A surface that mixes acidic and hydrophobic side chains poses a double problem: a binder must cover the nonpolar patches without burying charges that have no partner. The site considered here, on an RteC protein from Planctomycetota, was of this kind, with glutamates among aromatic and aliphatic residues on helices and loops. The binder was a nanobody. All structures and binding outcomes came from a structure prediction model, and none was measured experimentally.

Target sequence: MTEKIHPIVELLQQDQRFHIEAYQFVREALSYAQEILKMPTAGEEGEHHLTGQQLCEAIRQYCVEQYGFMAKTVLNSWGVHSTSDFGEIVYNLIRIKHMKKSDSDRREDFNDVYDFAGAFEPIFELAGKDED

Starting nanobody: QVQLQESGGGLVQAGGSLRLSCVASGRTFGLKPRVWFRQAPGKERKFVAAIARRVTHYAESVKGRFTISRDNAKNTVHLQMNSLKPEDTAVYYCHSYSAASRKHYWGKGTQVTVSS

Co-folded model of the target and the binder:
């Protein structure tokens, strides 16, 4: 117990709402948004930044890509039930300096971006025509 | 972009075993989920089993009898079907979904027939 407590470990002790996998997943989704989706960002050189709404959309796509129709079930197993919960995870990551915040970012940007039932299940109804 | 091909179906006696394979070809990006569905004559396609990353999930009717597994080097997913029952008779379809293209990919199916 003489070693420094890792910031994520301290965070998880203080806020028990979300499994550590949820924090890791949100960071993966940010990388996916930037590197794979190449989402357009507003900003100056070296300060590209996604809005909360853009990040929520990136998380939606990444979760379906990684877990398919199990996406909602997996998120729920991590304690994540709404896009507002993504906001809570993001701001926890900002607090421990694992993500950056711009002056235009607001926690409310994560509120009600989409409903999990509509976004993750049933996945067939989102595409409909490809069943046959 | 993605093509899925099932194999391993056939006729088997009740209590027997079959191993289905689903090979993905074309440009694939990482470890996309693979899902097995089945369709009995005159019925809707029903979920059987899914695998994604470290997570597997099974329909209750096959739990304990069927095992889904993945060979990432060959882009192949397997469905080991043990203790087969006549009720398992169906065409088995492999499925994957791409969020980026918003497309569902289905194989052409492989027939499994379990005789009593």
């Amino acid at each position: 117990m003489t070693e420094k407590i890792h910031p994520i470990v301290e965070l998880l002790q203080q806020d028990q709402r979300f499994h550590i996998e949820a924090y890791q997943f949100v960071r993966e989704a940010l990388s996916y948004a930037q590197e794979i989706l190449k989402m357009p960002t507003a900003g100056e050189e070296g300060e590209h930044h996604l809005t909360g709404q853009q990040l929520c959309e990136a998380i939606r796509q990444y979760c379906v890509e990684q877990y398919g129709f199990m996406a909602k079930t997996v998120l729920n197993s991590w304690g994540v039930h709404s896009t507002s919960d993504f906001g809570e995870i993001v701001y926890n990551l900002i607090r421990i300096k694992h993500m950056k915040k711009s002056d235009s970012d607001r926690r409310e940007d994560f509120n009600d971006v989409y409903d999990f039932a509509g976004a993750f299940e049933p996945i067939f109804e989102l595409a409909g025509k490809d069943e046959d | 972009q993605v093509q899925l091909q099932e194999s391993g179906g056939g006729l088997v006696q009740a209590g027997g075993s079959l191993r289905l394979s689903c090979v993905a070809s074309g440009r694939t990006f990482g470890l996309k989920p693979r899902v097995w569905f089945r369709q009995a004559p005159g019925k809707e396609r029903k979920f059987v089993a899914a695998i994604a990353r470290r997570v597997t999930h099974y329909a209750e009717s096959v739990k304990g009898r069927f095992t889904i597994s993945r060979d990432n080097a060959k882009n192949t997913v397997h469905l080991q079907m043990n203790s087969l029952k006549p009720e398992d008779t169906a065409v088995y379809y492999c499925h994957s979904y791409s969020a980026a293209s918003r497309k569902h990919y289905w194989g052409k199916g492989t027939q499994v027939t379990v005789s009593s």

Residues are numbered sequentially along each chain, not by an antibody scheme, and every replacement was made in the nanobody. In the starting design, the first current lead, CDR1 and CDR2 covered the target's Gln66 to Met70, with salt bridges from CDR2 to its Glu21 and Glu28. CDR3 lay against the target's Val64, Glu65, Ile123 and Ala127.

## Trial 1: Positions 29 and 102

Replacing Phe29 with Asn and Arg102 with His was predicted to weaken binding. Neither original residue, in CDR1 and CDR3 respectively, had touched the target consistently, yet the variant could not be placed reliably. The contacts did not explain this.

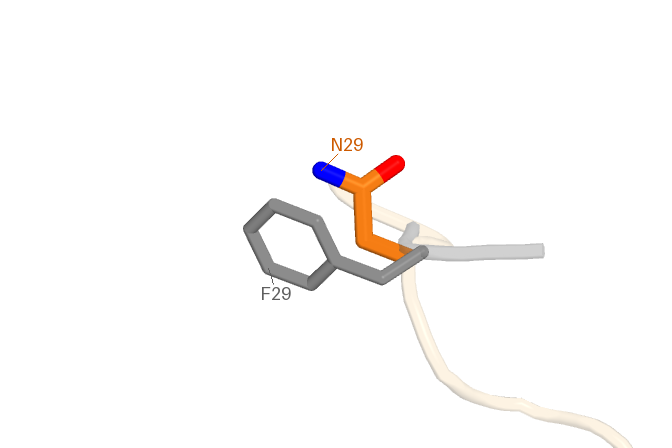
Phe29 to Asn, with the old side chain gray and the new one orange; target residues, blue in these close-ups, are too distant to appear here. The close-ups each come from a single predicted structure, whose polar contacts are dashed; the text goes by what most predictions agree on, which may be fewer bonds.

## Trial 2: Positions 100 and 102

Ala100 to Val with Arg102 to Gly came out ahead in the prediction and became the current lead. Valine, like alanine, only grazed the target's Tyr32 and Glu65, and position 102 still had no stable contact. The nanobody shifted, and its His104 left the target's Ala127. No contact clearly accounted for the gain, and neither replacement could be credited alone.

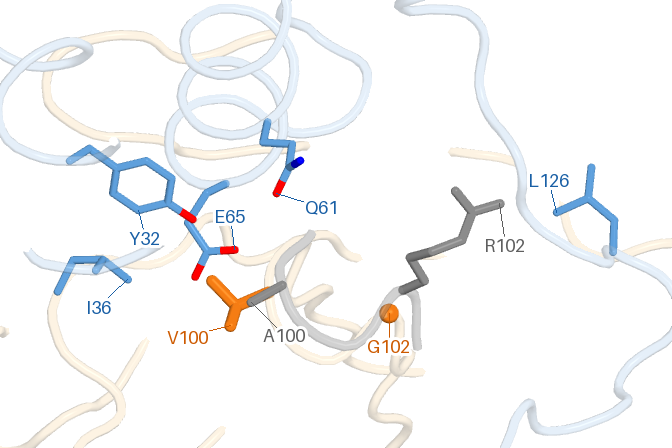
Ala100 to Val and Arg102 to Gly, with target Tyr32, Ile36 and Glu65.

## Trial 3: Positions 32 and 99

Lys32 to Tyr with Ala99 to Asn fell far behind in the prediction, leaving the docking uncertain. Lys32 in CDR1 had formed a salt bridge with the target's Glu65. Ala99 in CDR3 had hydrogen-bonded to that glutamate through its backbone and rested against it and Val64. Either replacement could have disturbed this shared hold.

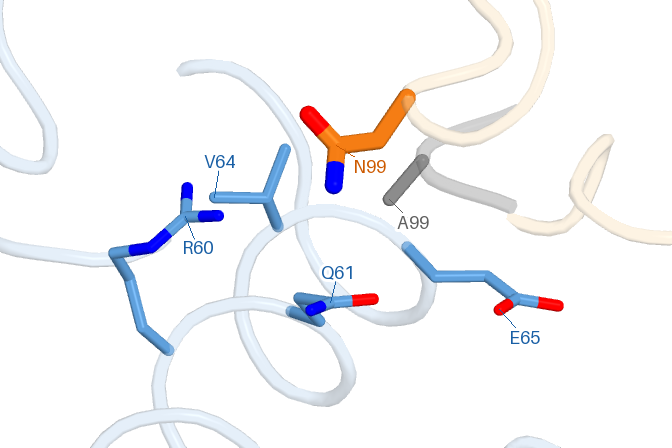
Ala99 to Asn, with target Gln61, Val64 and Glu65.

## Trial 4: Positions 33 and 104

Pro33 to Ser with His104 to Lys was predicted to weaken binding greatly, and no dependable complex emerged. Pro33 in CDR1 had lain along the target's Glu65 to Gly68, and His104 in CDR3 against its Ile123 and Phe124. Flexible, polar side chains may have fitted these surfaces less well than the rings.

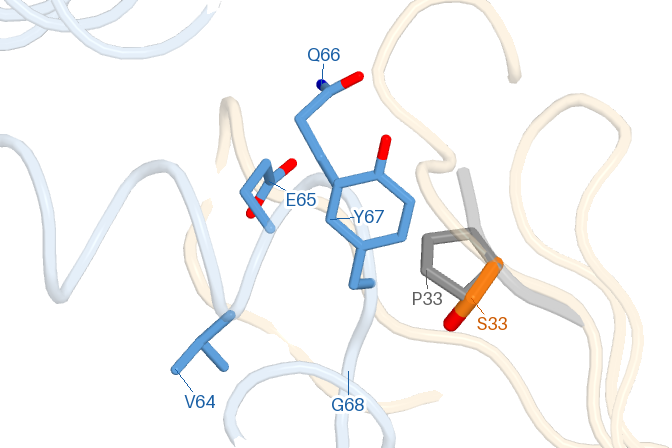
Pro33 to Ser, laid onto the earlier design's pose, with target Val64 to Gly68.

## Trial 5: Position 53

Arg53 to Ser came out far behind in the prediction, with no well-defined binding position. This CDR2 arginine had formed a salt bridge with the target's Glu28 while hydrogen-bonding to and packing against its Gln66 and Tyr67. Serine lacks both the charge and the reach, which probably explained the loss.

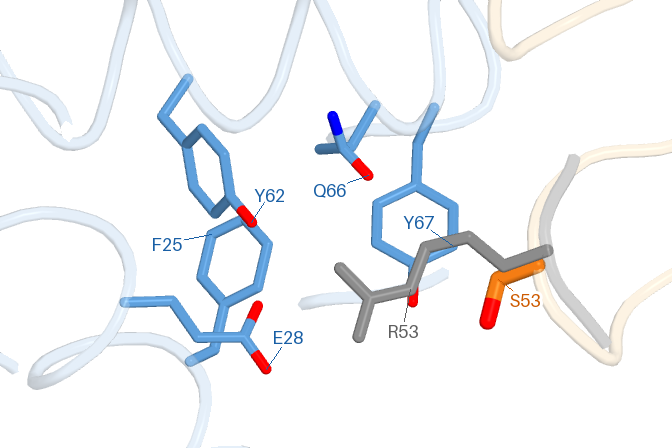
Arg53 to Ser, laid onto the earlier design's pose, with target Glu28, Gln66 and Tyr67.

## Trial 6: Positions 33 and 98

Pro33 to Trp with Ser98 to Asn was predicted to weaken binding sharply. The variant had no reliable placement. Tryptophan may have been too bulky for proline's seat on the target's Glu65 to Gly68, but CDR3's Ser98, which had brushed that glutamate, also changed.

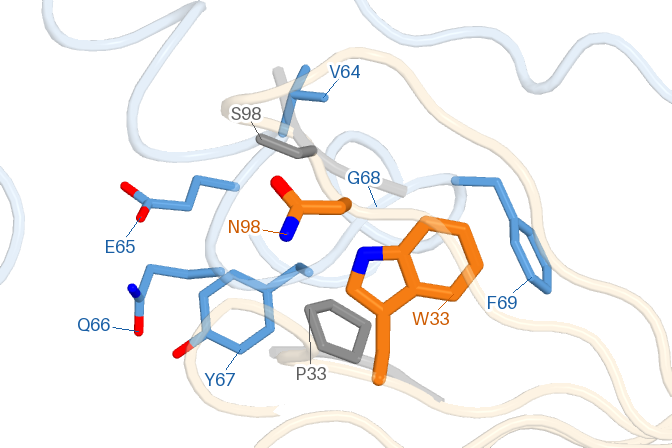
Pro33 to Trp and Ser98 to Asn, with target Val64 to Phe69.

## Trial 7: Position 32

On its own, Lys32 to Tyr came out behind in the prediction. The salt bridge with the target's Glu65 gave way to simple packing, and the nanobody's Tyr97 lost contact with the target's Val64. In this setting, the ring apparently did not make up for those losses.

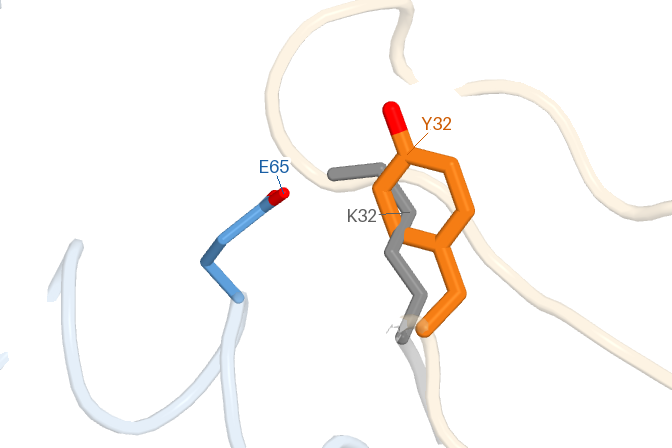
Lys32 to Tyr, with target Glu65.

## Trial 8: Position 99

Ala99 to Asn alone was predicted to weaken binding greatly, leaving the complex unresolved. Alanine's methyl group had fitted against the target's Val64 and Glu65, where a larger, polar amide was probably hard to accommodate. This replacement could by itself have accounted for trial 3.

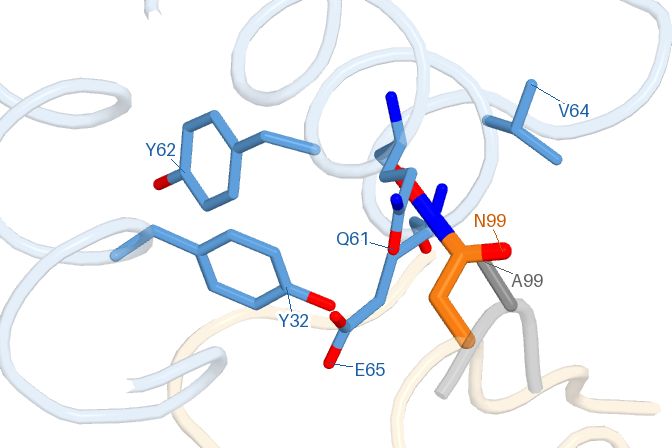
Ala99 to Asn, with target Gln61, Tyr62, Val64 and Glu65.

## Trial 9: Positions 33 and 55

Pro33 to Val with Val55 to Phe finished far behind in the prediction, without a trustworthy docking. Valine is near proline in size but cannot restrain the backbone as its ring does. In CDR2, phenylalanine may have crowded the target's Tyr67 and Val74, which Val55 had touched. The two effects could not be separated.

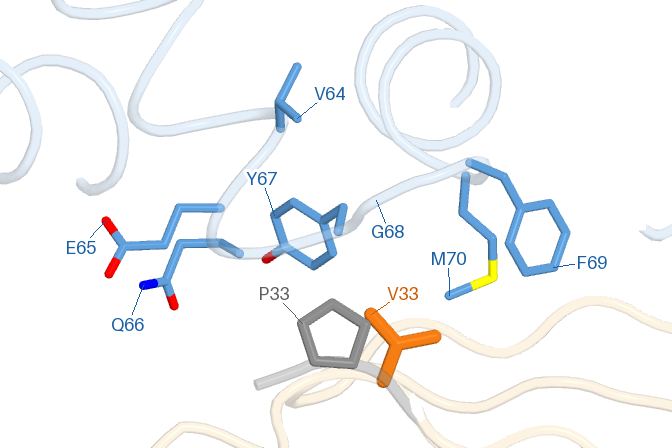
Pro33 to Val, with target Val64 to Met70.

## Trial 10: Position 98

Ser98 to Ala was predicted to weaken binding greatly, and the nanobody's position became uncertain. Serine's faint contact with the target's Glu65 hardly explained so large an effect. Since only a hydroxyl was removed, that group may have helped shape CDR3 or interact with the glutamate.

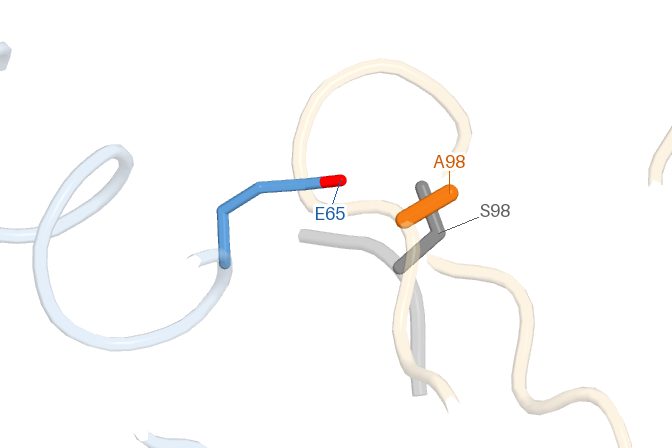
Ser98 to Ala, with target Glu65.

## Trial 11: Position 100

Val100 to Leu was predicted to strengthen binding, and the variant became the current lead. Where valine had skimmed the target's Tyr32 and Glu65, leucine packed against its Ile36, suggesting that extra length brought a hydrophobic patch within reach. The nanobody's Ser98 also gained a hydrogen bond to the target's Glu65, although its His95 lost contact with the target's Phe124.

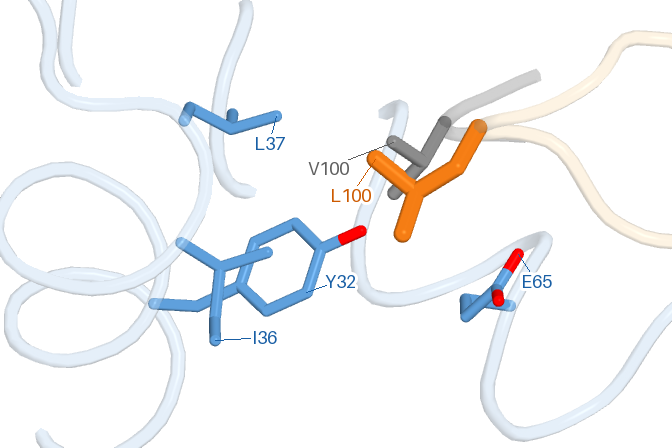
Val100 to Leu, with target Tyr32, Ile36, Leu37 and Glu65.

## Trial 12: Positions 98 and 100

Ser98 to Gly with Leu100 to Tyr came out far behind in the prediction, and no convincing complex formed. Glycine removed the hydroxyl that had bonded to the target's Glu65, while tyrosine may have been too large beside its Ile36. Given trial 10, losing serine might have sufficed.

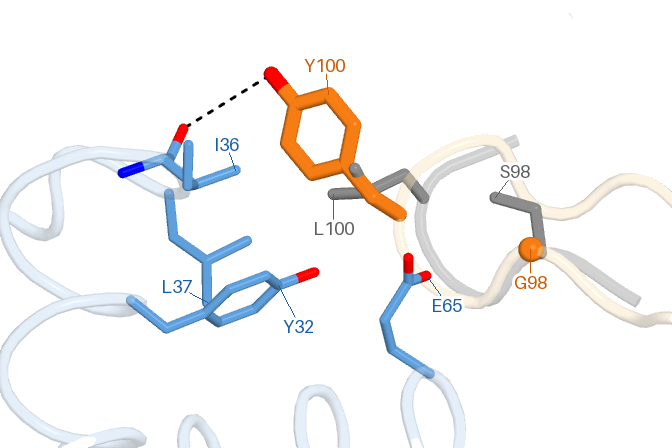
Ser98 to Gly and Leu100 to Tyr, with target Tyr32, Ile36, Leu37 and Glu65.

## Trial 13: Positions 55 and 100

Val55 to Ala with Leu100 to Ile was predicted to weaken binding. Position 55 kept the target's Met70 but exchanged its Val74 for Tyr67. Isoleucine, which branches nearer the backbone than leucine, left the target's Ile36 for Tyr32 and Glu65, making a backbone hydrogen bond to the latter. Lost hydrophobic reach at either position could have been responsible.

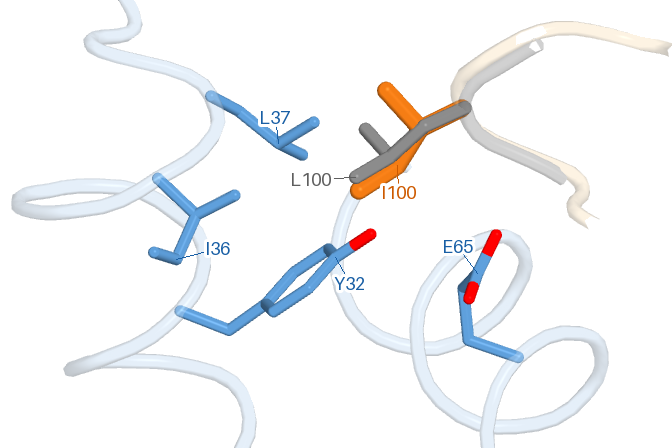
Leu100 to Ile, with target Tyr32, Ile36, Leu37 and Glu65.

## Trial 14: Positions 95 and 100

His95 to Ser with Leu100 to Thr landed far behind in the prediction. Position 95 in CDR3 lost the target's Ala127, and threonine lost its Ile36, only grazing Glu65. The nanobody's Ser98 also gave up its hydrogen bond. Both smaller, polar residues probably left nonpolar surface uncovered.

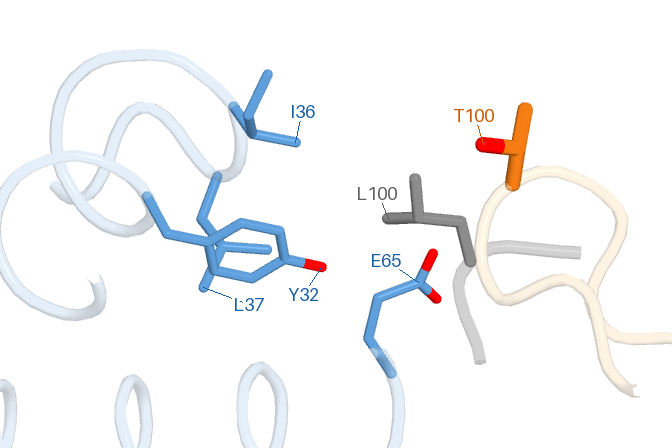
Leu100 to Thr, with target Tyr32, Ile36, Leu37 and Glu65.

## Trial 15: Position 99

Ala99 to Asn, now beside Leu100, was predicted to weaken binding greatly. Asparagine kept the backbone hydrogen bond to the target's Glu65 but lost Val64, and the nanobody's Arg53 lost its hydrogen bond to the target's Gln66. As in trial 8, the position seemed to need a small, nonpolar side chain.

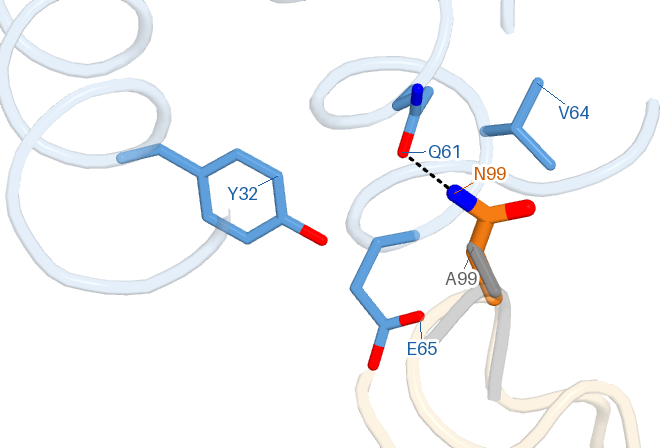
Ala99 to Asn, with target Tyr32, Gln61, Val64 and Glu65.

## Trial 16: Positions 33 and 100

Pro33 to Ala with Leu100 to Val came out behind in the prediction. Alanine only brushed the target's Glu65 to Gly68, valine no longer reached its Ile36, and the nanobody's Lys32 lost its salt bridge. Reversing trial 11 probably contributed, so proline's share remained unclear.

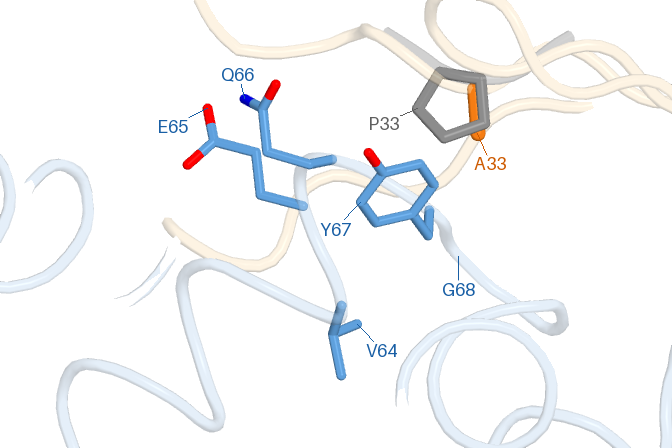
Pro33 to Ala, with target Val64 to Gly68.

## Trial 17: Positions 32 and 57

Lys32 to Tyr with His57 to Lys was predicted to strengthen binding, giving a new current lead. The nanobody's Tyr32 traded the salt bridge with the target's Glu65 for packing against Gln66, while its Pro33 lost contact with both. In CDR2, histidine had touched the target's Phe69; lysine also covered Met70, presumably with its hydrocarbon stem. Tyrosine had fallen behind in trial 7, so Lys57, the intervening Leu100 or their combination with it may have made the difference.

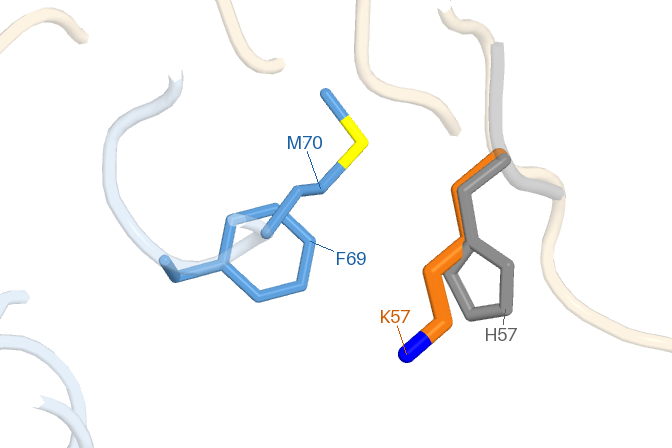
His57 to Lys, with target Phe69 and Met70.

## What the target asked of a binder

The design from trial 17 was the best overall, carrying Lys32 to Tyr, His57 to Lys, Ala100 to Leu and Arg102 to Gly. It came out far ahead of the start in the prediction, with a moderately confident interface.

Final nanobody: QVQLQESGGGLVQAGGSLRLSCVASGRTFGLYPRVWFRQAPGKERKFVAAIARRVTKYAESVKGRFTISRDNAKNTVHLQMNSLKPEDTAVYYCHSYSALSGKHYWGKGTQVTVSS

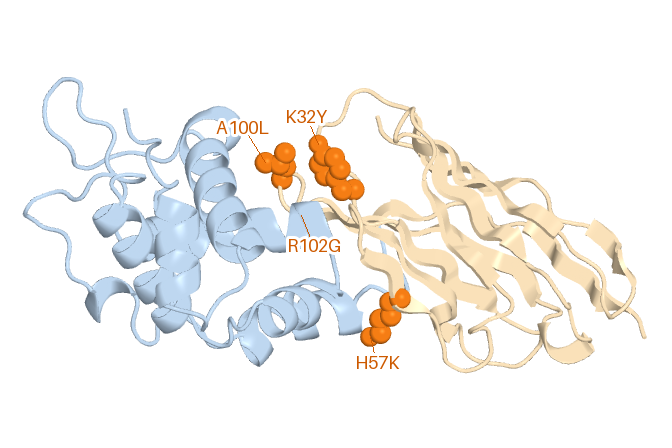
The final complex, with the target pale blue, the nanobody pale orange and side chains that differ from the start as orange spheres.

The predictions favored a long, positive side chain at nanobody position 53, reaching the target's Glu28, Gln66 and Tyr67. In CDR3 they favored serine at 98 for the target's Glu65, alanine at 99 against its Val64, and leucine at 100 to reach its Ile36. Tyrosine at 32 and lysine at 57 were favored as a pair.

The nanobody's Val35, Phe47, Ala50 and Val55 covered the target's Phe69 and Met70, Tyr97 met its Ile123 and Phe124, and Arg54 paired with its Glu21, though none was tested singly. Every variant lacking Pro33 fell behind, always with a second replacement present. The clearest changes to avoid, according to the predictions, were shortening Arg53 to serine, removing the hydroxyl of Ser98 and putting asparagine in place of Ala99.